The starting design is a 93-residue minibinder that lays its fourth and fifth helices against the target, a 3-hydroxyacyl-CoA dehydrogenase C-terminal domain-containing protein from Obtectomera.

Target sequence: MYPNYEKNGDASAKDIDVAMKLGAGIPMGPLELADFTGLDTKQAILNVMLQTTGDPVFKPIPLLDKMVKEGKYGRKTGEGIYNY

Starting design: PIFNEEIKKLFEEQKEEIEELKKEMGVKDKEDIEDFYKVLYRLHPMLGLSPEEAVKTLRKIYKYMKKRVGNKKNPAKFLRKLAEIFRLAFINL

Predicted starting complex, target first:
């Protein structure tokens, strides 16, 4: 799913973060921020919100679940959505 | 569910700008329209933007995305990926 973002014609994680930074005027893109926060932390929060609200918008996407299962939590593990 | 009726009311005064933006982005299909509004309505609470600011911001995000990936991108893929990312990044509380 996210590995396909860098397929020819698809937006990469970097492309998305740059577009968000420049378009929204924020200092850090959402994917870079997720790696800084920790993907394990994001997954836990999303699961709590899903359990509490029942709203499927909070269901973690498969890529997030896969990365956390593989121990790729972001900056703190040297690997997440980006490599560090 | 899709969106809160209160959020729809907040964006009523922006309806002409929203329709123009959808046209600019080539948003036509029902599924693409749903993804468009999922993204637009999330910008308001995520970034603390007024409805007017949210529409302008989405236009800027689209412009920069288009600059990086060119004119050949299907807007549905862009919007769907943004909607997925907002689910990932939404809860940085």
């Amino acid at each position: 799913m996210y590995p396909n973002y860098e397929k020819n014609g698809d937006a990469s994680a970097k492309d998305i973060d740059v577009a968000m930074k420049l378009g929204a005027g924020i200092p850090m893109g959402p994917l870079e921020l997720a790696d800084f926060t920790g993907l394990d932390t994001k997954q836990a929060i999303l699961n709590v919100m899903l359990q509490t609200t029942g709203d499927p918008v909070f269901k973690p996407i498969p890529l997030l679940d896969k990365m956390v299962k593989e121990g790729k939590y972001g900056r703190k593990t040297g690997e997440g959505i980006y490599n560090y | 569910p899709i969106f809160n009726e209160e959020i729809k009311k907040l964006f009523e005064e922006q309806k002409e700008e929203i329709e123009e933006l959808k046209k600019e982005m080539g948003v036509k299909d029902k599924e693409d329209i749903e993804d468009f509004y999922k993204v637009l309505y999330r910008l308001h609470p995520m970034l603390g933007l007024s409805p007017e600011e949210a529409v302008k911001t989405l236009r800027k995000i689209y412009k920069y995305m288009k600059k990086r990936v060119g004119n050949k991108k299907n807007p549905a893929k862009f919007l769907r990926k943004l909607a997925e990312i907002f689910r990932l990044a939404f809860i940085n509380l």

The binder's helix 4 runs along target residues D15 to A24, with I61, Y64 and M65 gathered around the target's A19 and R68 salt-bridged to its D15. Helix 5 and the tail cover a hydrophobic patch that includes target I16, M20, P30 and L31, while binder K77 and K81 pair with target D10. The structures and the changes in binding described here are all predictions, not measurements.

The first mutant carries R68K and F86L, and the predicted verdict is reduced binding. Before the mutations, R68 pairs with target D15 and F86 rests on target M20. The mutant cannot be placed reliably on the target, so its new contacts are unknown, and the starting design stays.

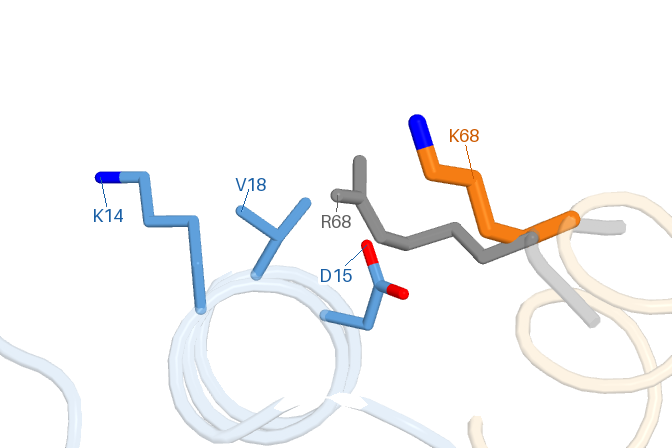
R68K beside target K14, D15 and V18, with the old side chain gray, the new one orange and target residues blue. Only one of the repeated predictions is pictured each time, with dashes for its possible hydrogen bonds; some don't hold up in repeat predictions, and the text doesn't count them.

The I85A and I91P variant is predicted to engage the target far more strongly than the starting design. A85 keeps target P30 and L31 but gives up I16, and P91 trades a backbone hydrogen bond to target K42 for packing against it. Binder F86, L88 and F90 newly reach target P30, I61 and L33, respectively. Perhaps the smaller alanine lets helix 5 settle closer, though proline may contribute too. This becomes the best design so far.

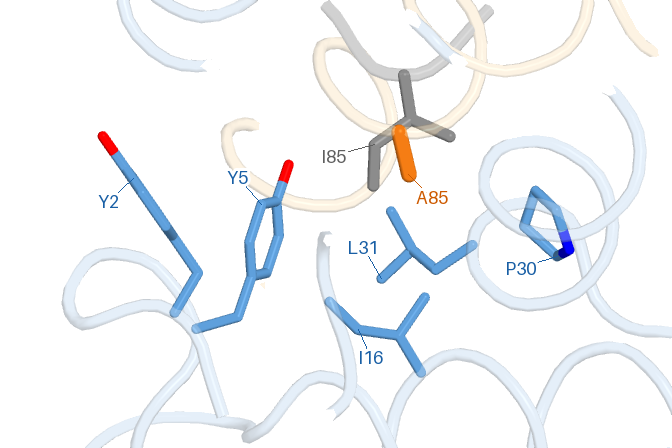
I85A among target I16, P30 and L31.

After L47M and I61L, the computed affinity is far lower. M47 picks up target I26, and L61 still covers target A19, M20 and G23, but binder Y64, M65 and R68 lose hold of target G23, I16 and V18, respectively. Leucine's different branching may shift helix 4 on this shallow surface. Neither mutation is kept.

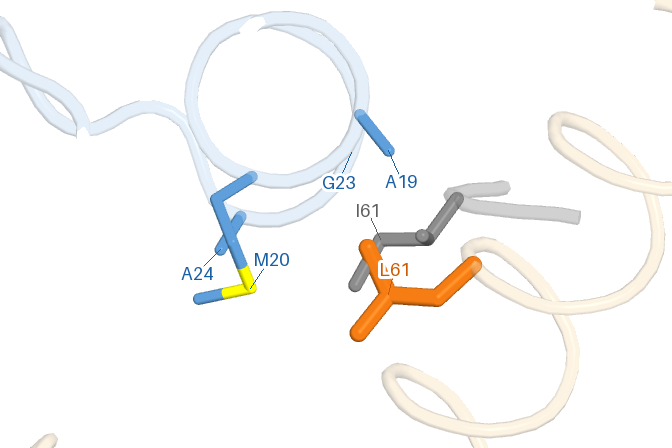
I61L facing target A19, M20, G23 and A24.

For V69T with E84Q, the modelled verdict is reduced binding, and both are dropped. V69 packs against target A11, which the more polar threonine only grazes. E84 hydrogen-bonds to target Y5 and touches target I61, and glutamine retains neither interaction. Either loss could be responsible.

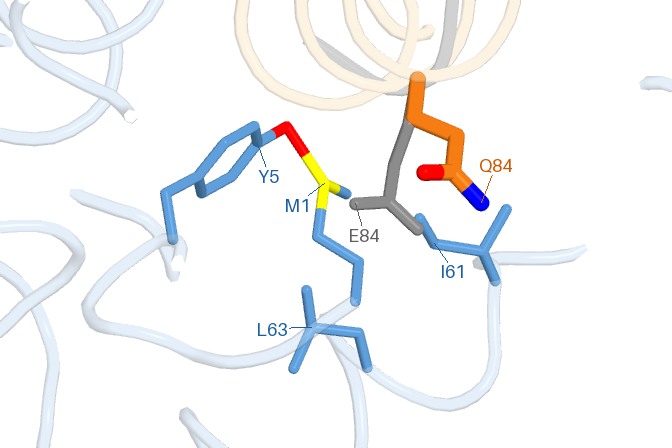
E84Q near target Y5, I61 and L63.

The F78N and L82P variant is expected to bind far less strongly than the best design so far. Position 78 is marginal to the interface with either residue, but P82 loses the leucine's contact with target M20, and binder F86 comes off target P30. A proline inside helix 5 probably distorts it, and the mutant is set aside.

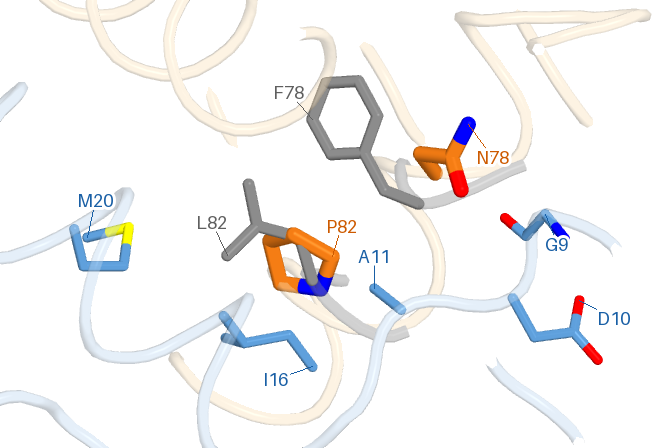
L82P and F78N opposite target D10, A11, I16 and M20.

With I61P and A85H, predicted affinity is far lower, and the pair is discarded. No dependable bound structure emerges. I suspect that proline disrupts helix 4 over target A19, M20 and G23, or that histidine crowds target P30 and L31, where alanine fits.

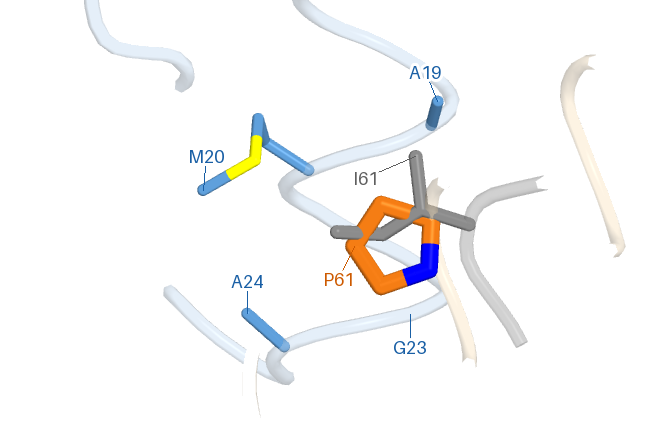
I61P alongside target A19, M20, G23 and A24.

The computed verdict on R68N and A89G is essentially unchanged binding. N68 loses the salt bridge to target D15, G89 loses the packing on target P30 and the backbone hydrogen bond to target K42, and binder M65 loosens too. Binder F90 gains target P30, but the contacts don't explain why so much loss is tolerated. The best design so far stands.

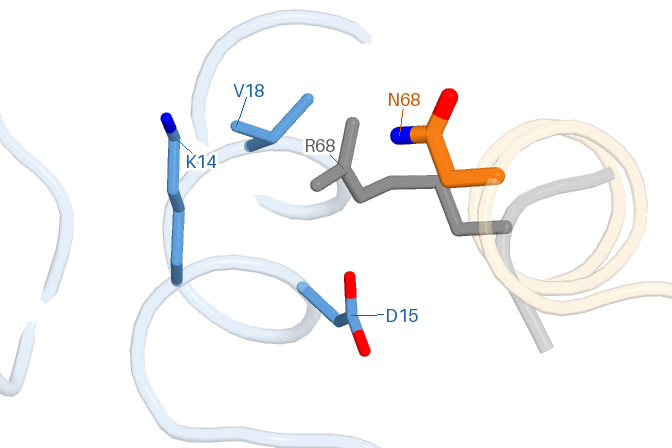
R68N next to target K14, D15 and V18.

The L82Q and N92K variant is predicted to hold the target far less strongly, and is not kept. The original residues touch target M20 and M49, respectively, while the mutant has no trustworthy placement. As with proline at 82, losing a hydrophobic partner for M20 is a plausible cause, though the new lysine may matter too.

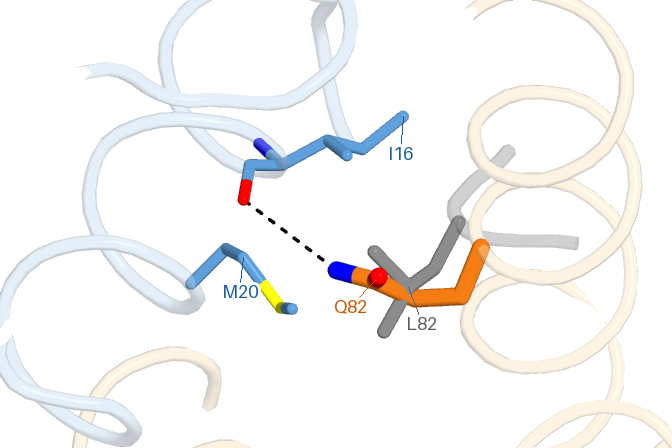
L82Q near target I16 and M20.

After R87I and L88I, the modelled affinity is higher. Both isoleucines pack against target I61, and binder P91 gains target I45, although R87's hydrogen bond to the backbone of target K59 goes, as do L88's contacts with target Y5 and L64. A nonpolar pair may suit this greasy surface, but the contacts alone don't account for the gain. Both mutations join the best design so far.

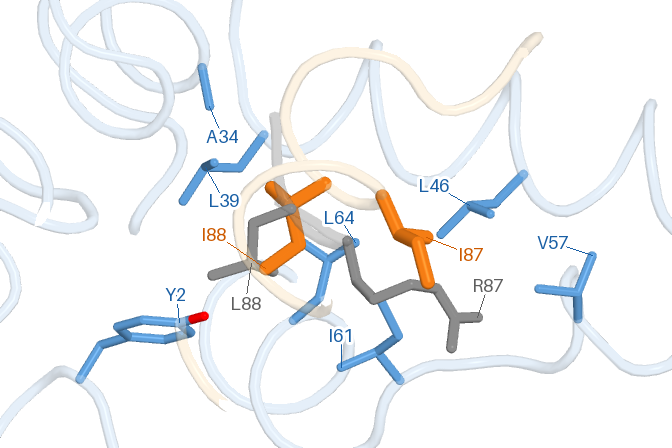
L88I and R87I by target L46, V57, I61 and L64.

On P1S with I61V, the predicted verdict is about unchanged binding. S1 adds a hydrogen bond to the backbone of target D55, and binder K38 reaches target V57. V61 covers target A19, M20 and G23 just as isoleucine does, so the extra carbon seems dispensable. The mutant is not carried forward.

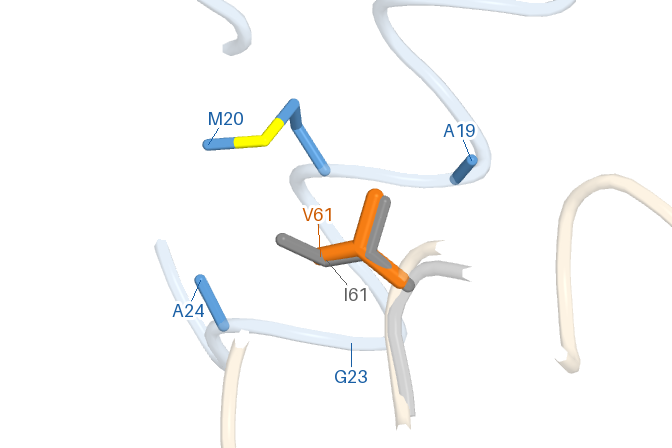
I61V against target A19, M20, G23 and A24.

The K60S and A85L variant is computed to engage the target far less strongly than the best design so far, which stands. Yet S60 adds a hydrogen bond to the backbone of target G23, and L85 reaches target Y5 and I16 as well as L31. The added contacts don't explain the drop, but bulk at 85 may prop the helix away, consistent with the isoleucine and histidine designs.

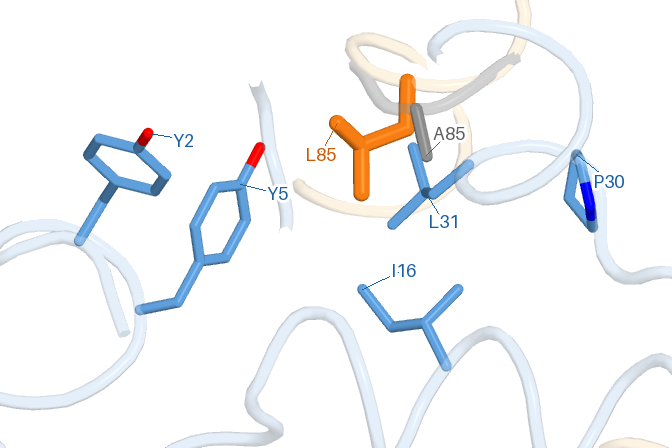
A85L amid target Y5, I16, P30 and L31.

After R42K and R68M, the expected affinity is lower, so both are left behind. Binder position 42 goes from brushing target V57 to no persistent contact. M68 keeps target D15 and V18 and adds A19, but cannot form the salt bridge. That may cost something, although the earlier R68N mutant tolerates the same loss.

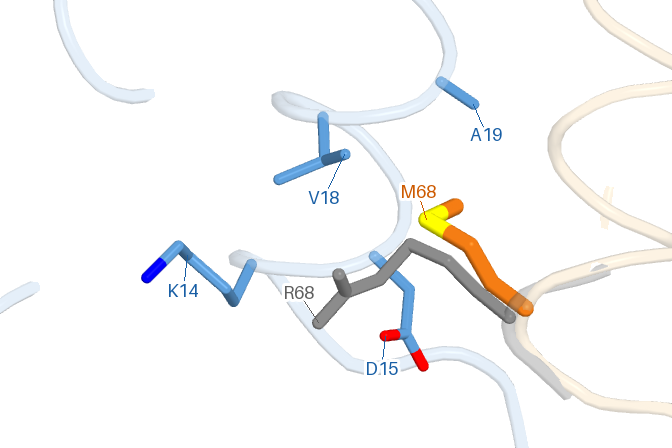
R68M over target D15, V18 and A19.

The modelled verdict on R68N with K77L is reduced binding, and neither is adopted. N68 again lets go of target D15, while L77 still touches target D10 but has no charge to pair with it. Since R68N is roughly neutral alongside A89G, I suspect K77L or the combined loss of salt bridges, though the backgrounds differ.

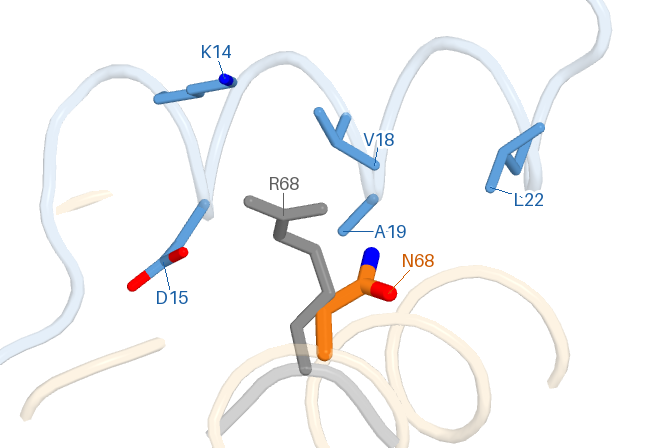
R68N near target D15, V18, A19 and L22.

The I61V and M65L variant is predicted to bind more strongly than the best design so far, and takes its place. V61 preserves the isoleucine's contacts. L65 keeps target D15 and A19 but releases A11 and I16, while binder F78 moves onto target A11 and binder K38 onto target V57. Because I61V changes little when paired with P1S, the compact leucine is the likelier source of the gain, though no mutant tests it alone.

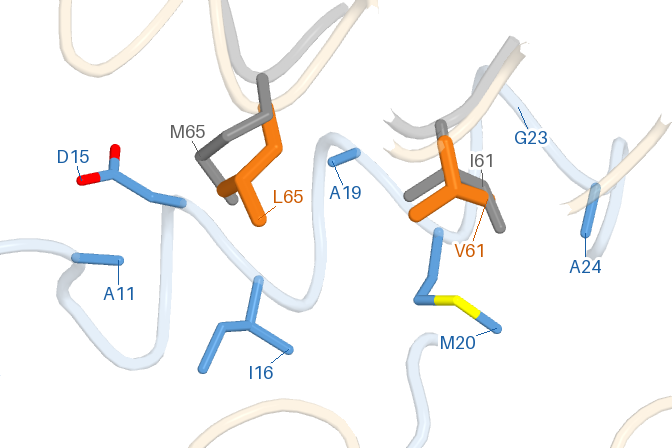
I61V and M65L along target D15, I16, A19, M20 and G23.

With F3L and V69K, computed affinity is far lower, and the pair is rejected. Binder position 3 has no lasting target contact either way. K69 abandons the valine's packing on target A11 and D15 and only skims D10, while binder V61 and Y64 slip off target G23. As with threonine, a polar residue seems a poor substitute here, even with acidic neighbors.

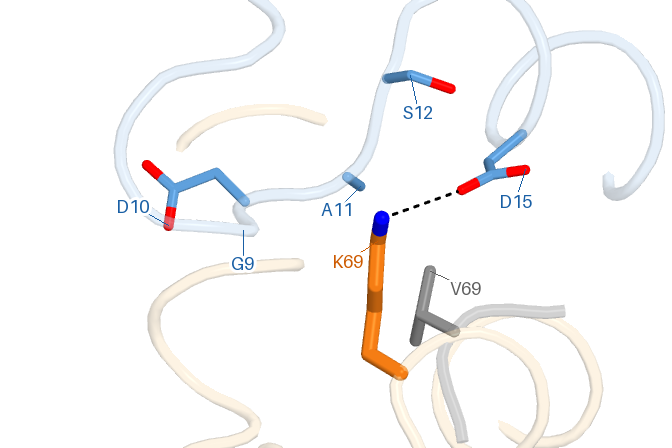
V69K near target D10, A11 and D15.

For I2M and A89L, the predicted verdict is sharply reduced binding, so neither stays. M2 finds target V57, which binder K38 and I87 lose. L89 spreads from target P30 onto L33 and A34 but forfeits the backbone hydrogen bond to target K42. Since the glycine mutant loses that bond without penalty, crowding is the likelier problem.

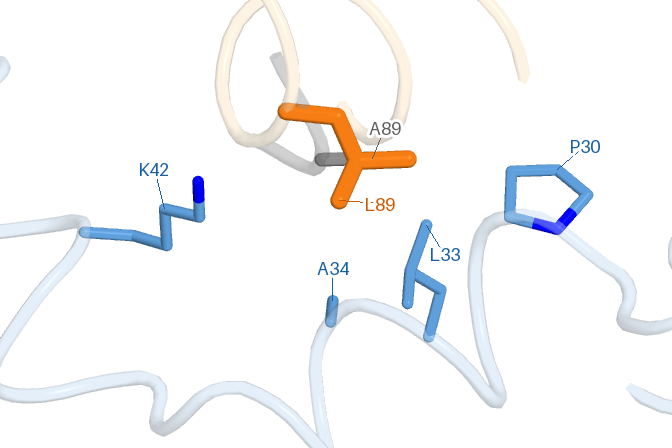
A89L among target P30, L33, A34 and K42.

The best design overall carries I61V, M65L, I85A, R87I, L88I and I91P. It is predicted to bind far better than the starting design, with a confidently modelled interface.

Final design: PIFNEEIKKLFEEQKEEIEELKKEMGVKDKEDIEDFYKVLYRLHPMLGLSPEEAVKTLRKVYKYLKKRVGNKKNPAKFLRKLAEAFIIAFPNL

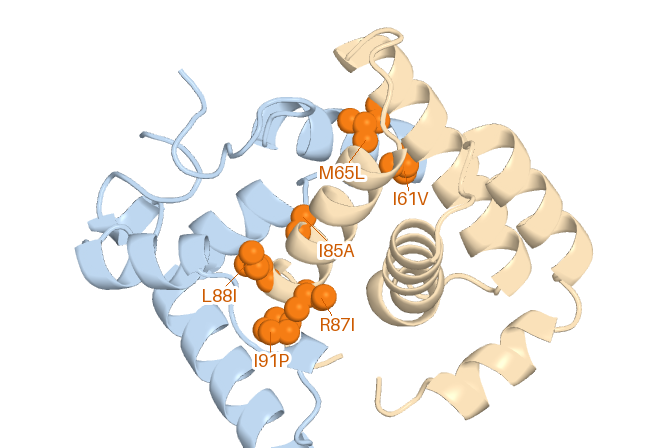
The final complex, with the target pale blue, the binder pale orange and side chains that differ from the start as orange spheres.

For this target, the predictions favor close, mostly nonpolar packing by two helices. On binder helix 4, that means valine or isoleucine at 61 over target A19, M20 and G23, with Y64 and L65 alongside and valine at 69 against target A11. On helix 5, they favor hydrophobic L82 and F86 on target M20, small residues at 85 and 89 beside target P30, and isoleucines at 87 and 88 toward target V57 and I61. In the tail, P91 rests on target K42, I45 and L46. Positive charges at binder 77 and 68 complement target D10 and D15, though the arginine at 68 is not always needed.

The predictions argue against prolines within these helices, bulk at binder 85 or 89, polar residues at 69 or 82, and possibly leucine at 61. Each of these lessons is an inference from paired mutations, but together they suggest that a side chain's fit matters more than how much of the target it touches.